Student: The target is 4a-hydroxytetrahydrobiopterin dehydratase from Komagataella phaffii.

Target sequence: MKLTPSQLRTLPQALPKWKIIDNQLHRTLKFQSFEDTWGFLTKLAMRSHLMKHHPKIINCYTDVDIYLTTHDENGITELDTRLAKRIDKYVAE

Starting minibinder: DEDEEEVKKVVKLLLKMLKKRIKAIVEATKNPKIAKLAAKAEKKLVKKVEKFFEEDDEDEEEEDRVDRAFNEVLDIFVKYMKAAKKILEAEAKN

Modelled complex:
């Protein structure tokens, strides 16, 4: 489940919109409206609930910061990268 | 893949949460036009969720089908919020 060193090295190419900081994936988002922000956050909450894997989310109005890591594994896992790809898809829609 | 019963619970939870938020908007705004839109939005939400439960997804990945349901349901709600905002803005100008 935890990514191998080889997988970690290729991660920036696989997830170019995410930064790897302190064993976490981090993405900053800005939405055009309050309504769009909370539509996105609600969708993310539902997907996270189904996956039983929850990001750290910091929201101020239309600004959102998302952090993904797996505490039990003390690092980035395939659950984190799966959710990051889902988030990228939601943002691009 | 994703457990069918868990998916049903989460989709029903989403519907319940959004219906509560629509009712809260109606109560907070006390506006007949917004209340009328709420009834239409709730009908659309229920219909989308019912269609999702009735669908056989022969060629679609279940995870993607569930995301599509989330997208469709939340699009209705976001559009409702934006329409309510427009009504309030228009009436404030008059």
């Amino acid at each position: 489940m935890k990514l191998t060193p080889s997988q970690l090295r290729t991660l920036p190419q696989a997830l170019p919109k995410w930064k790897i900081i302190d064993n976490q994936l981090h993405r900053t988002l800005k939405f055009q409206s309050f309504e769009d922000t909370w539509g996105f956050l609600t969708k993310l909450a539902m997907r996270s609930h189904l996956m039983k894997h929850h990001p750290k989310i910091i929201n101020c109005y239309t600004d959102v910061d998302i952090y993904l890591t797996t505490h039990d594994e003390n690092g980035i896992t395939e659950l984190d990268t799966r959710l990051a790809k889902r988030i990228d898809k939601y943002v691009a829609e | 893949d994703e457990d069918e019963e868990e998916v049903k619970k989460v989709v029903k939870l989403l519907l319940k949460m959004l219906k509560k938020r629509i009712k809260a908007i109606v109560e907070a705004t006390k506006n007949p036009k917004i209340a009328k839109l709420a009834a239409k939005a709730e009908k659309k939400l229920v219909k989308k969720v019912e269609k999702f439960f009735e669908e056989d997804d022969e060629d679609e990945e279940e995870e993607d089908r569930v995301d599509r349901a989330f997208n469709e349901v939340l699009d209705i709600f976001v559009k409702y919020m934006k329409a309510a905002k427009k009504i309030l803005e228009a009436e404030a100008k008059n």

Tutor: All structures and effects on binding here are computed predictions rather than measurements.

Student: Binder Glu6, in helix 1, grazes target Leu50 and Lys52. If the binder carried E6I, would its predicted binding get stronger?

Tutor: No, it is predicted to weaken, so the starting design remains the incumbent, our best so far. Ile6 brushes only target Leu50. Losing a negative charge near the lysine may cost some attraction.

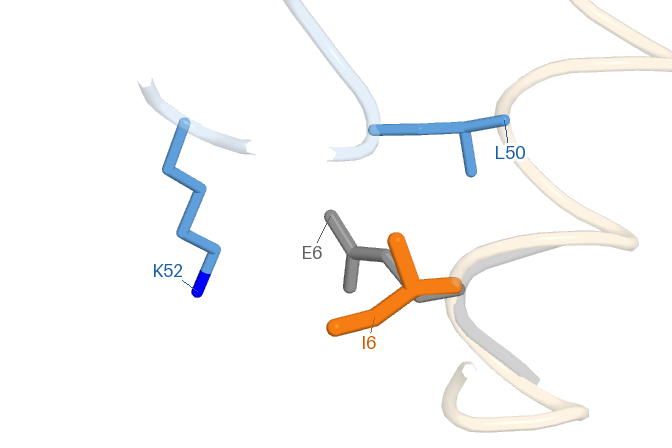
E6I near target Leu50 and Lys52, with the old side chain gray, the new one orange and target residues blue. Only one of the repeated predictions is pictured each time, with dashes for its possible hydrogen bonds; the discussion ignores those that don't recur across predictions.

Student: Binder Met17 rests on target Met46, Leu74 on target Thr42 and Lys43, and Lys82 on target Glu35 while salt-bridging Asp36. Does M17R/L74N/K82R retain less predicted affinity than the incumbent?

Tutor: Yes, far less is predicted, and the changes are dropped. No reliable bound arrangement emerges. Making two hydrophobic contact residues polar may be responsible, but no change is isolated.

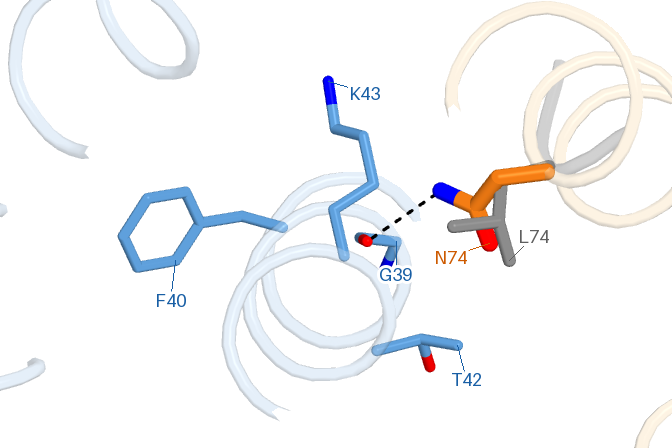
L74N with target Gly39, Phe40, Thr42 and Lys43.

Student: Binder Asn71, in helix 3, hydrogen-bonds to target Lys43 and Glu93. Does N71S strengthen the modelled hold?

Tutor: Yes, predicted binding strengthens, and N71S joins the incumbent. Ser71 bonds to the same partners, so the contacts don't explain the gain. Perhaps the shorter side chain fits more easily.

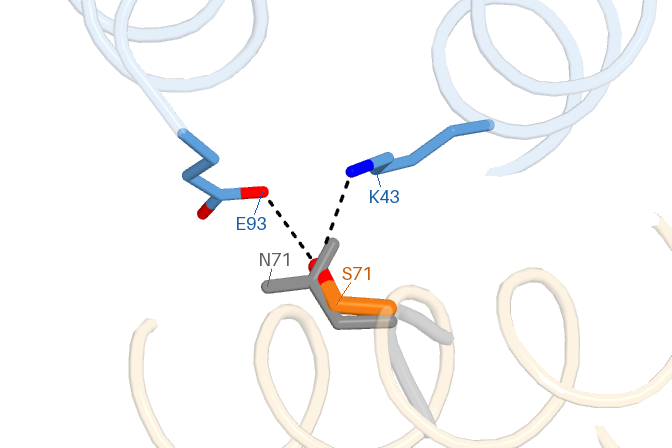
N71S with target Lys43 and Glu93.

Student: Binder Val10 lies against target Met46 and Leu50, Phe77 has no lasting partner, and Lys85 salt-bridges target Glu35. With V10L/F77H/K85R, would predicted binding get stronger?

Tutor: Yes, it is expected to, and all three carry forward. Leu10 adds target His49, His77 meets target Trp38, and Arg85 keeps the bridge while leaning on target Glu35. Binder Met17 shifts from target Met46 to Trp38, and binder Leu14 also leaves Met46. Binder Glu6 and Val7 gain target His49 and Leu50, respectively. Broader packing probably helps, though no single change can take the credit.

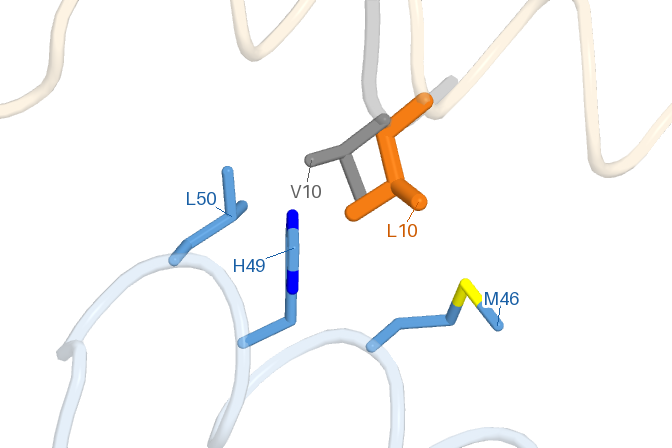
V10L with target Met46, His49 and Leu50.

Student: Binder Glu2, in a loop, salt-bridges target Arg47, while binder Leu13 and Ala38 make no consistent contact. Does E2D/L13F/A38G retain less predicted affinity than the incumbent?

Tutor: No, it is predicted to hold more and becomes the incumbent. Asp2 keeps the bridge and adds target Leu50, while binder Glu6 loses its hydrogen bond to target His49. Phe13 and Gly38 find no steady partners. The shorter acid may sit more snugly, but the other changes could act indirectly.

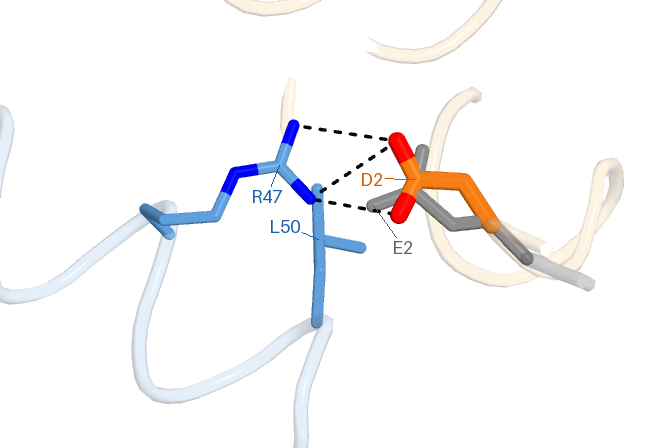
E2D with target Arg47 and Leu50.

Student: Binder Leu10 touches target Met46, His49 and Leu50; Leu18 touches target Trp38; and Phe70 touches target Lys43, Met46 and Leu50. Does L10F/L18E/F70Y strengthen the modelled hold?

Tutor: No, predicted binding gets far weaker, and the incumbent stays. The binder cannot be placed with confidence. Added bulk, a charge and a hydroxyl could each disturb these largely nonpolar contacts.

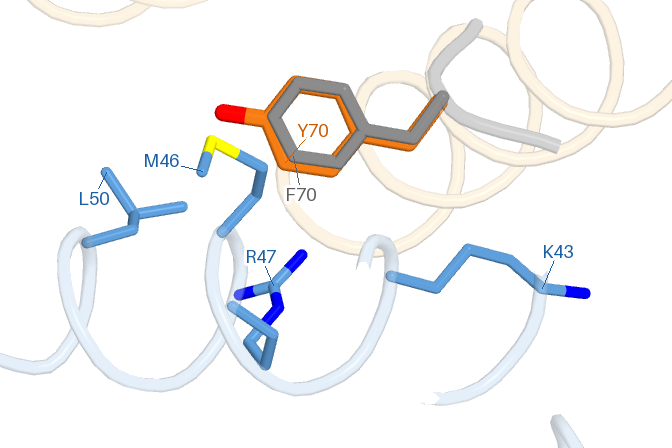
F70Y with target Lys43, Met46, Arg47 and Leu50.

Student: Binder Glu63 salt-bridges target Arg47, Arg82 and Arg86, while binder Leu10 and Lys82 sit as described. With L10F/E63N/K82F, would predicted binding get stronger?

Tutor: No, it is predicted to weaken sharply, so nothing is kept. There is no trustworthy complex to inspect, but neutral replacements at binder positions 63 and 82 cannot form salt bridges, which plausibly contributes.

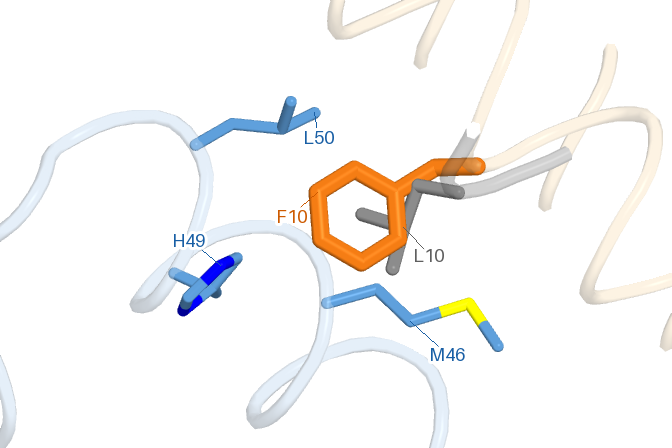
L10F with target Met46, His49 and Leu50.

Student: Binder Glu61 lies in a loop with no regular target partner. Does E61P retain less predicted affinity than the incumbent?

Tutor: No, about the same is predicted, and the incumbent stands. Pro61 has no partner either, and the loop apparently tolerates its rigid backbone.

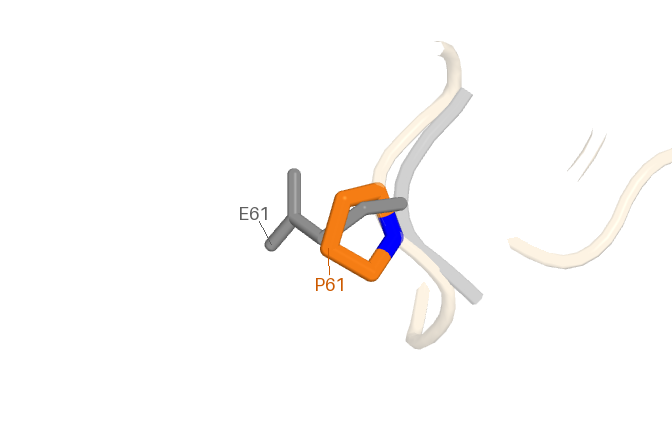
E61P, with no target residue close enough to draw.

Student: Binder Met17 rests on target Trp38, Phe70 on target Lys43, Met46 and Leu50, and Ser71 bonds to target Lys43 and Glu93. Does M17I/F70Y/S71W strengthen the modelled hold?

Tutor: No, predicted binding gets much weaker, and the changes are discarded. Ile17 loses target Trp38, Tyr70 loses target Lys43, and Trp71 presses against the serine's partners without hydrogen bonds. Together these losses seem to outweigh binder Glu6 regaining its bond to target His49.

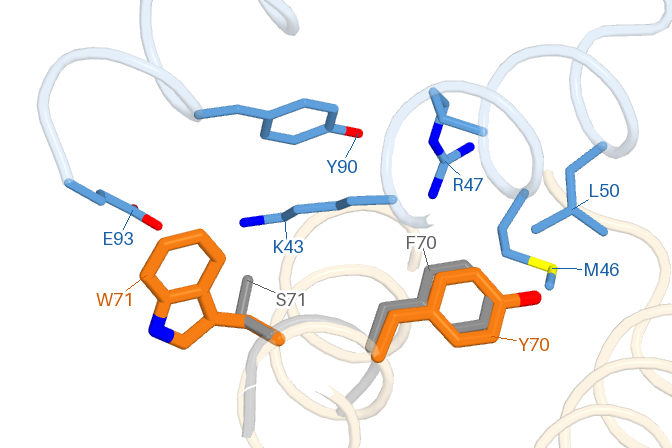
F70Y/S71W with target Lys43, Met46, Arg47, Leu50, Tyr90 and Glu93.

Student: Binder Leu18 and Arg21 both lie against target Trp38, and Leu10 spans target Met46, His49 and Leu50. With L10V/L18G/R21Q, would predicted binding get stronger?

Tutor: No, it is expected to weaken greatly, so the incumbent remains. Val10 keeps only target Met46. Target Trp38 loses binder positions 18 and 21, along with binder Met17, Leu74 and His77. Binder Glu6 and Leu14 pick up target His49 and Met46, respectively, but that apparently cannot replace the cluster around the tryptophan.

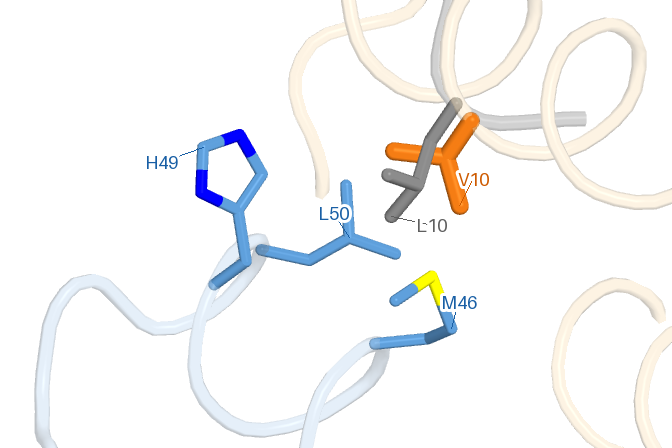
L10V with target Met46, His49 and Leu50.

Student: Starting from those same three binder residues and their contacts, does L10F/L18A/R21M retain less predicted affinity than the incumbent?

Tutor: Yes, far less is predicted, and it is set aside. Phe10 keeps target His49 and Leu50, while binder Phe13 takes over target Met46. Target Trp38 loses the same five partners, suggesting that this cluster depends on binder Leu18, Arg21 or both.

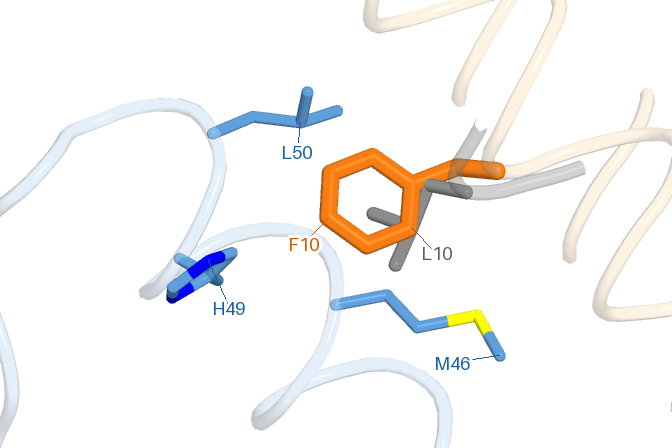
L10F with target Met46, His49 and Leu50.

Student: Binder Asp67 salt-bridges target Arg47 and Arg86 and hydrogen-bonds to target Tyr90. Binder Arg21 and Leu74 both touch target Trp38. Does R21P/D67Y/L74V strengthen the modelled hold?

Tutor: No, predicted binding gets far weaker, and none is kept. The binder's placement is uncertain. Proline may disrupt helix 1, tyrosine removes a charge and valine has less reach, but this step cannot separate their effects.

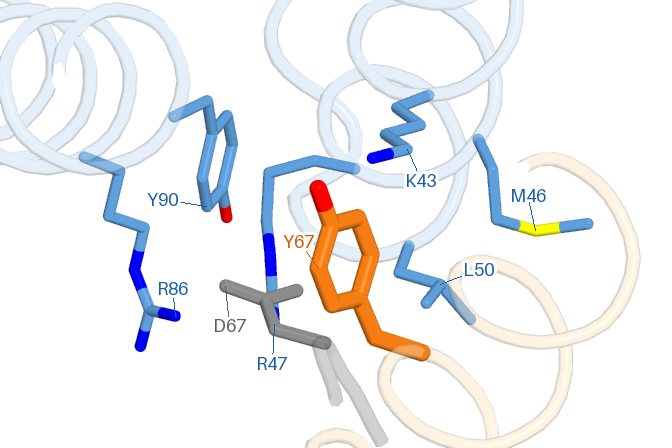
D67Y with target Lys43, Met46, Arg47, Leu50, Arg86 and Tyr90.

Student: Binder Phe70 nestles against target Lys43, Met46 and Leu50. With F70Y alone, would predicted binding get stronger?

Tutor: No, it is predicted to weaken, so Phe70 stays. Tyr70 loses target Lys43, although binder Glu6 gains a hydrogen bond to target His49. The hydroxyl probably suits this patch poorly, since burying a polar group without a partner is costly.

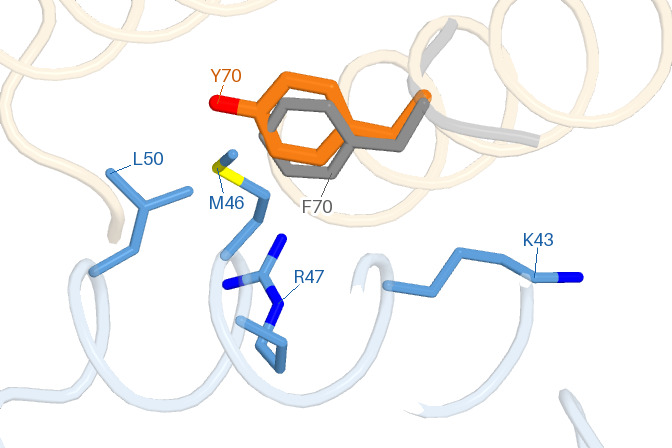
F70Y with target Lys43, Met46, Arg47 and Leu50.

Student: Binder Asp3, in a loop, makes no persistent target contact. Does D3N retain less predicted affinity than the incumbent?

Tutor: No, predicted affinity is about the same, and Asp3 stays. Asn3 is equally unengaged, so this charge seems to matter little.

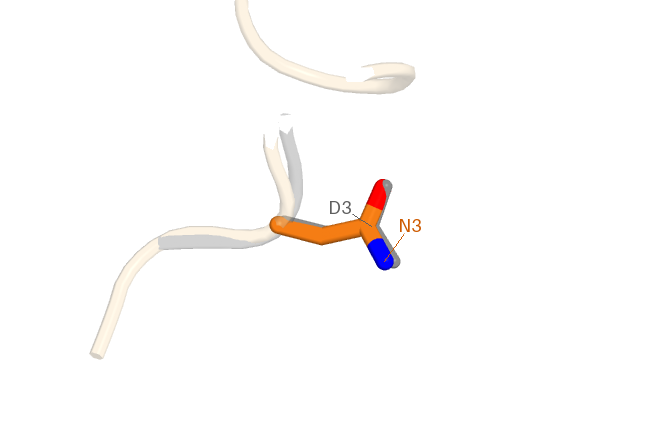
D3N, with no target residue close enough to draw.

Student: Binder Leu74 sits against target Trp38, Thr42 and Lys43. Does L74A strengthen the modelled hold?

Tutor: No, predicted binding gets far weaker, so Leu74 stays. Ala74 only skims target Gly39 and Lys43, and binder Met17, Leu18 and Arg21 all lose target Trp38. The leucine probably both fills space and holds the tryptophan where helix 1 can reach it.

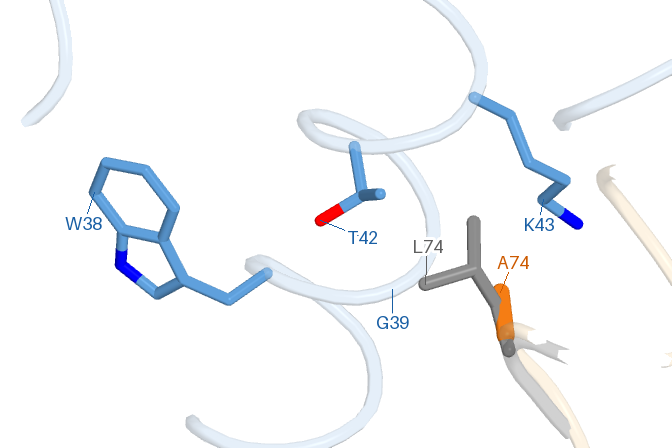
L74A with target Trp38, Gly39, Thr42 and Lys43.

Student: Binder Val66 lightly brushes target Arg47 and Leu50. With V66T, would predicted binding get stronger?

Tutor: No, it is expected to stay about the same, and the incumbent stands. Thr66 makes the same glancing contacts, so a similar shape seems sufficient here.

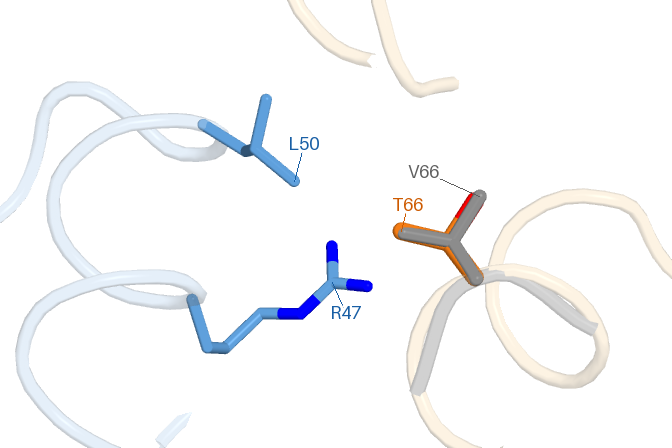
V66T with target Arg47 and Leu50.

Student: Which design is best overall?

Tutor: The incumbent carrying E2D/V10L/L13F/A38G/N71S/F77H/K85R. It is predicted to bind far better than the start, and its interface is modelled with confidence.

Its sequence: DDDEEEVKKLVKFLLKMLKKRIKAIVEATKNPKIAKLGAKAEKKLVKKVEKFFEEDDEDEEEEDRVDRAFSEVLDIHVKYMKAARKILEAEAKN

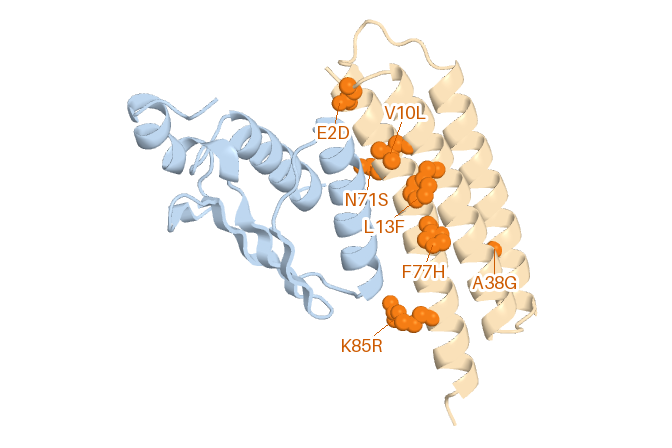
The final complex, with the target pale blue, the binder pale orange and side chains that differ from the start as orange spheres.

Student: What does this target want from a binder?

Tutor: The predictions favor close packing on two patches. Target Trp38 is surrounded by binder Met17, Leu18, Arg21, Leu74, His77 and Met81, with the clearest evidence for a substantial hydrophobic side chain at 74. The patch around target Met46 and Leu50 prefers phenylalanine to tyrosine at binder position 70. It also seems to suit leucine at 10, though that position only ever changes alongside others.

Around these patches, the favored design matches the target's charges. Binder Asp2, Glu63, Asp64 and Asp67 face the basic surface formed by target Arg47, Arg82, Arg86 and Lys89, while binder Lys82 and Arg85 pair with target Asp36 and Glu35. Binder position 71 does best with small, hydrogen-bonding serine.

The predictions argue against shrinking binder Leu74 to alanine, adding a hydroxyl to Phe70 or replacing Glu6 with isoleucine. Combined changes also warn, less specifically, against phenylalanine at binder position 10, giving up Leu18 and Arg21, or removing the salt bridges.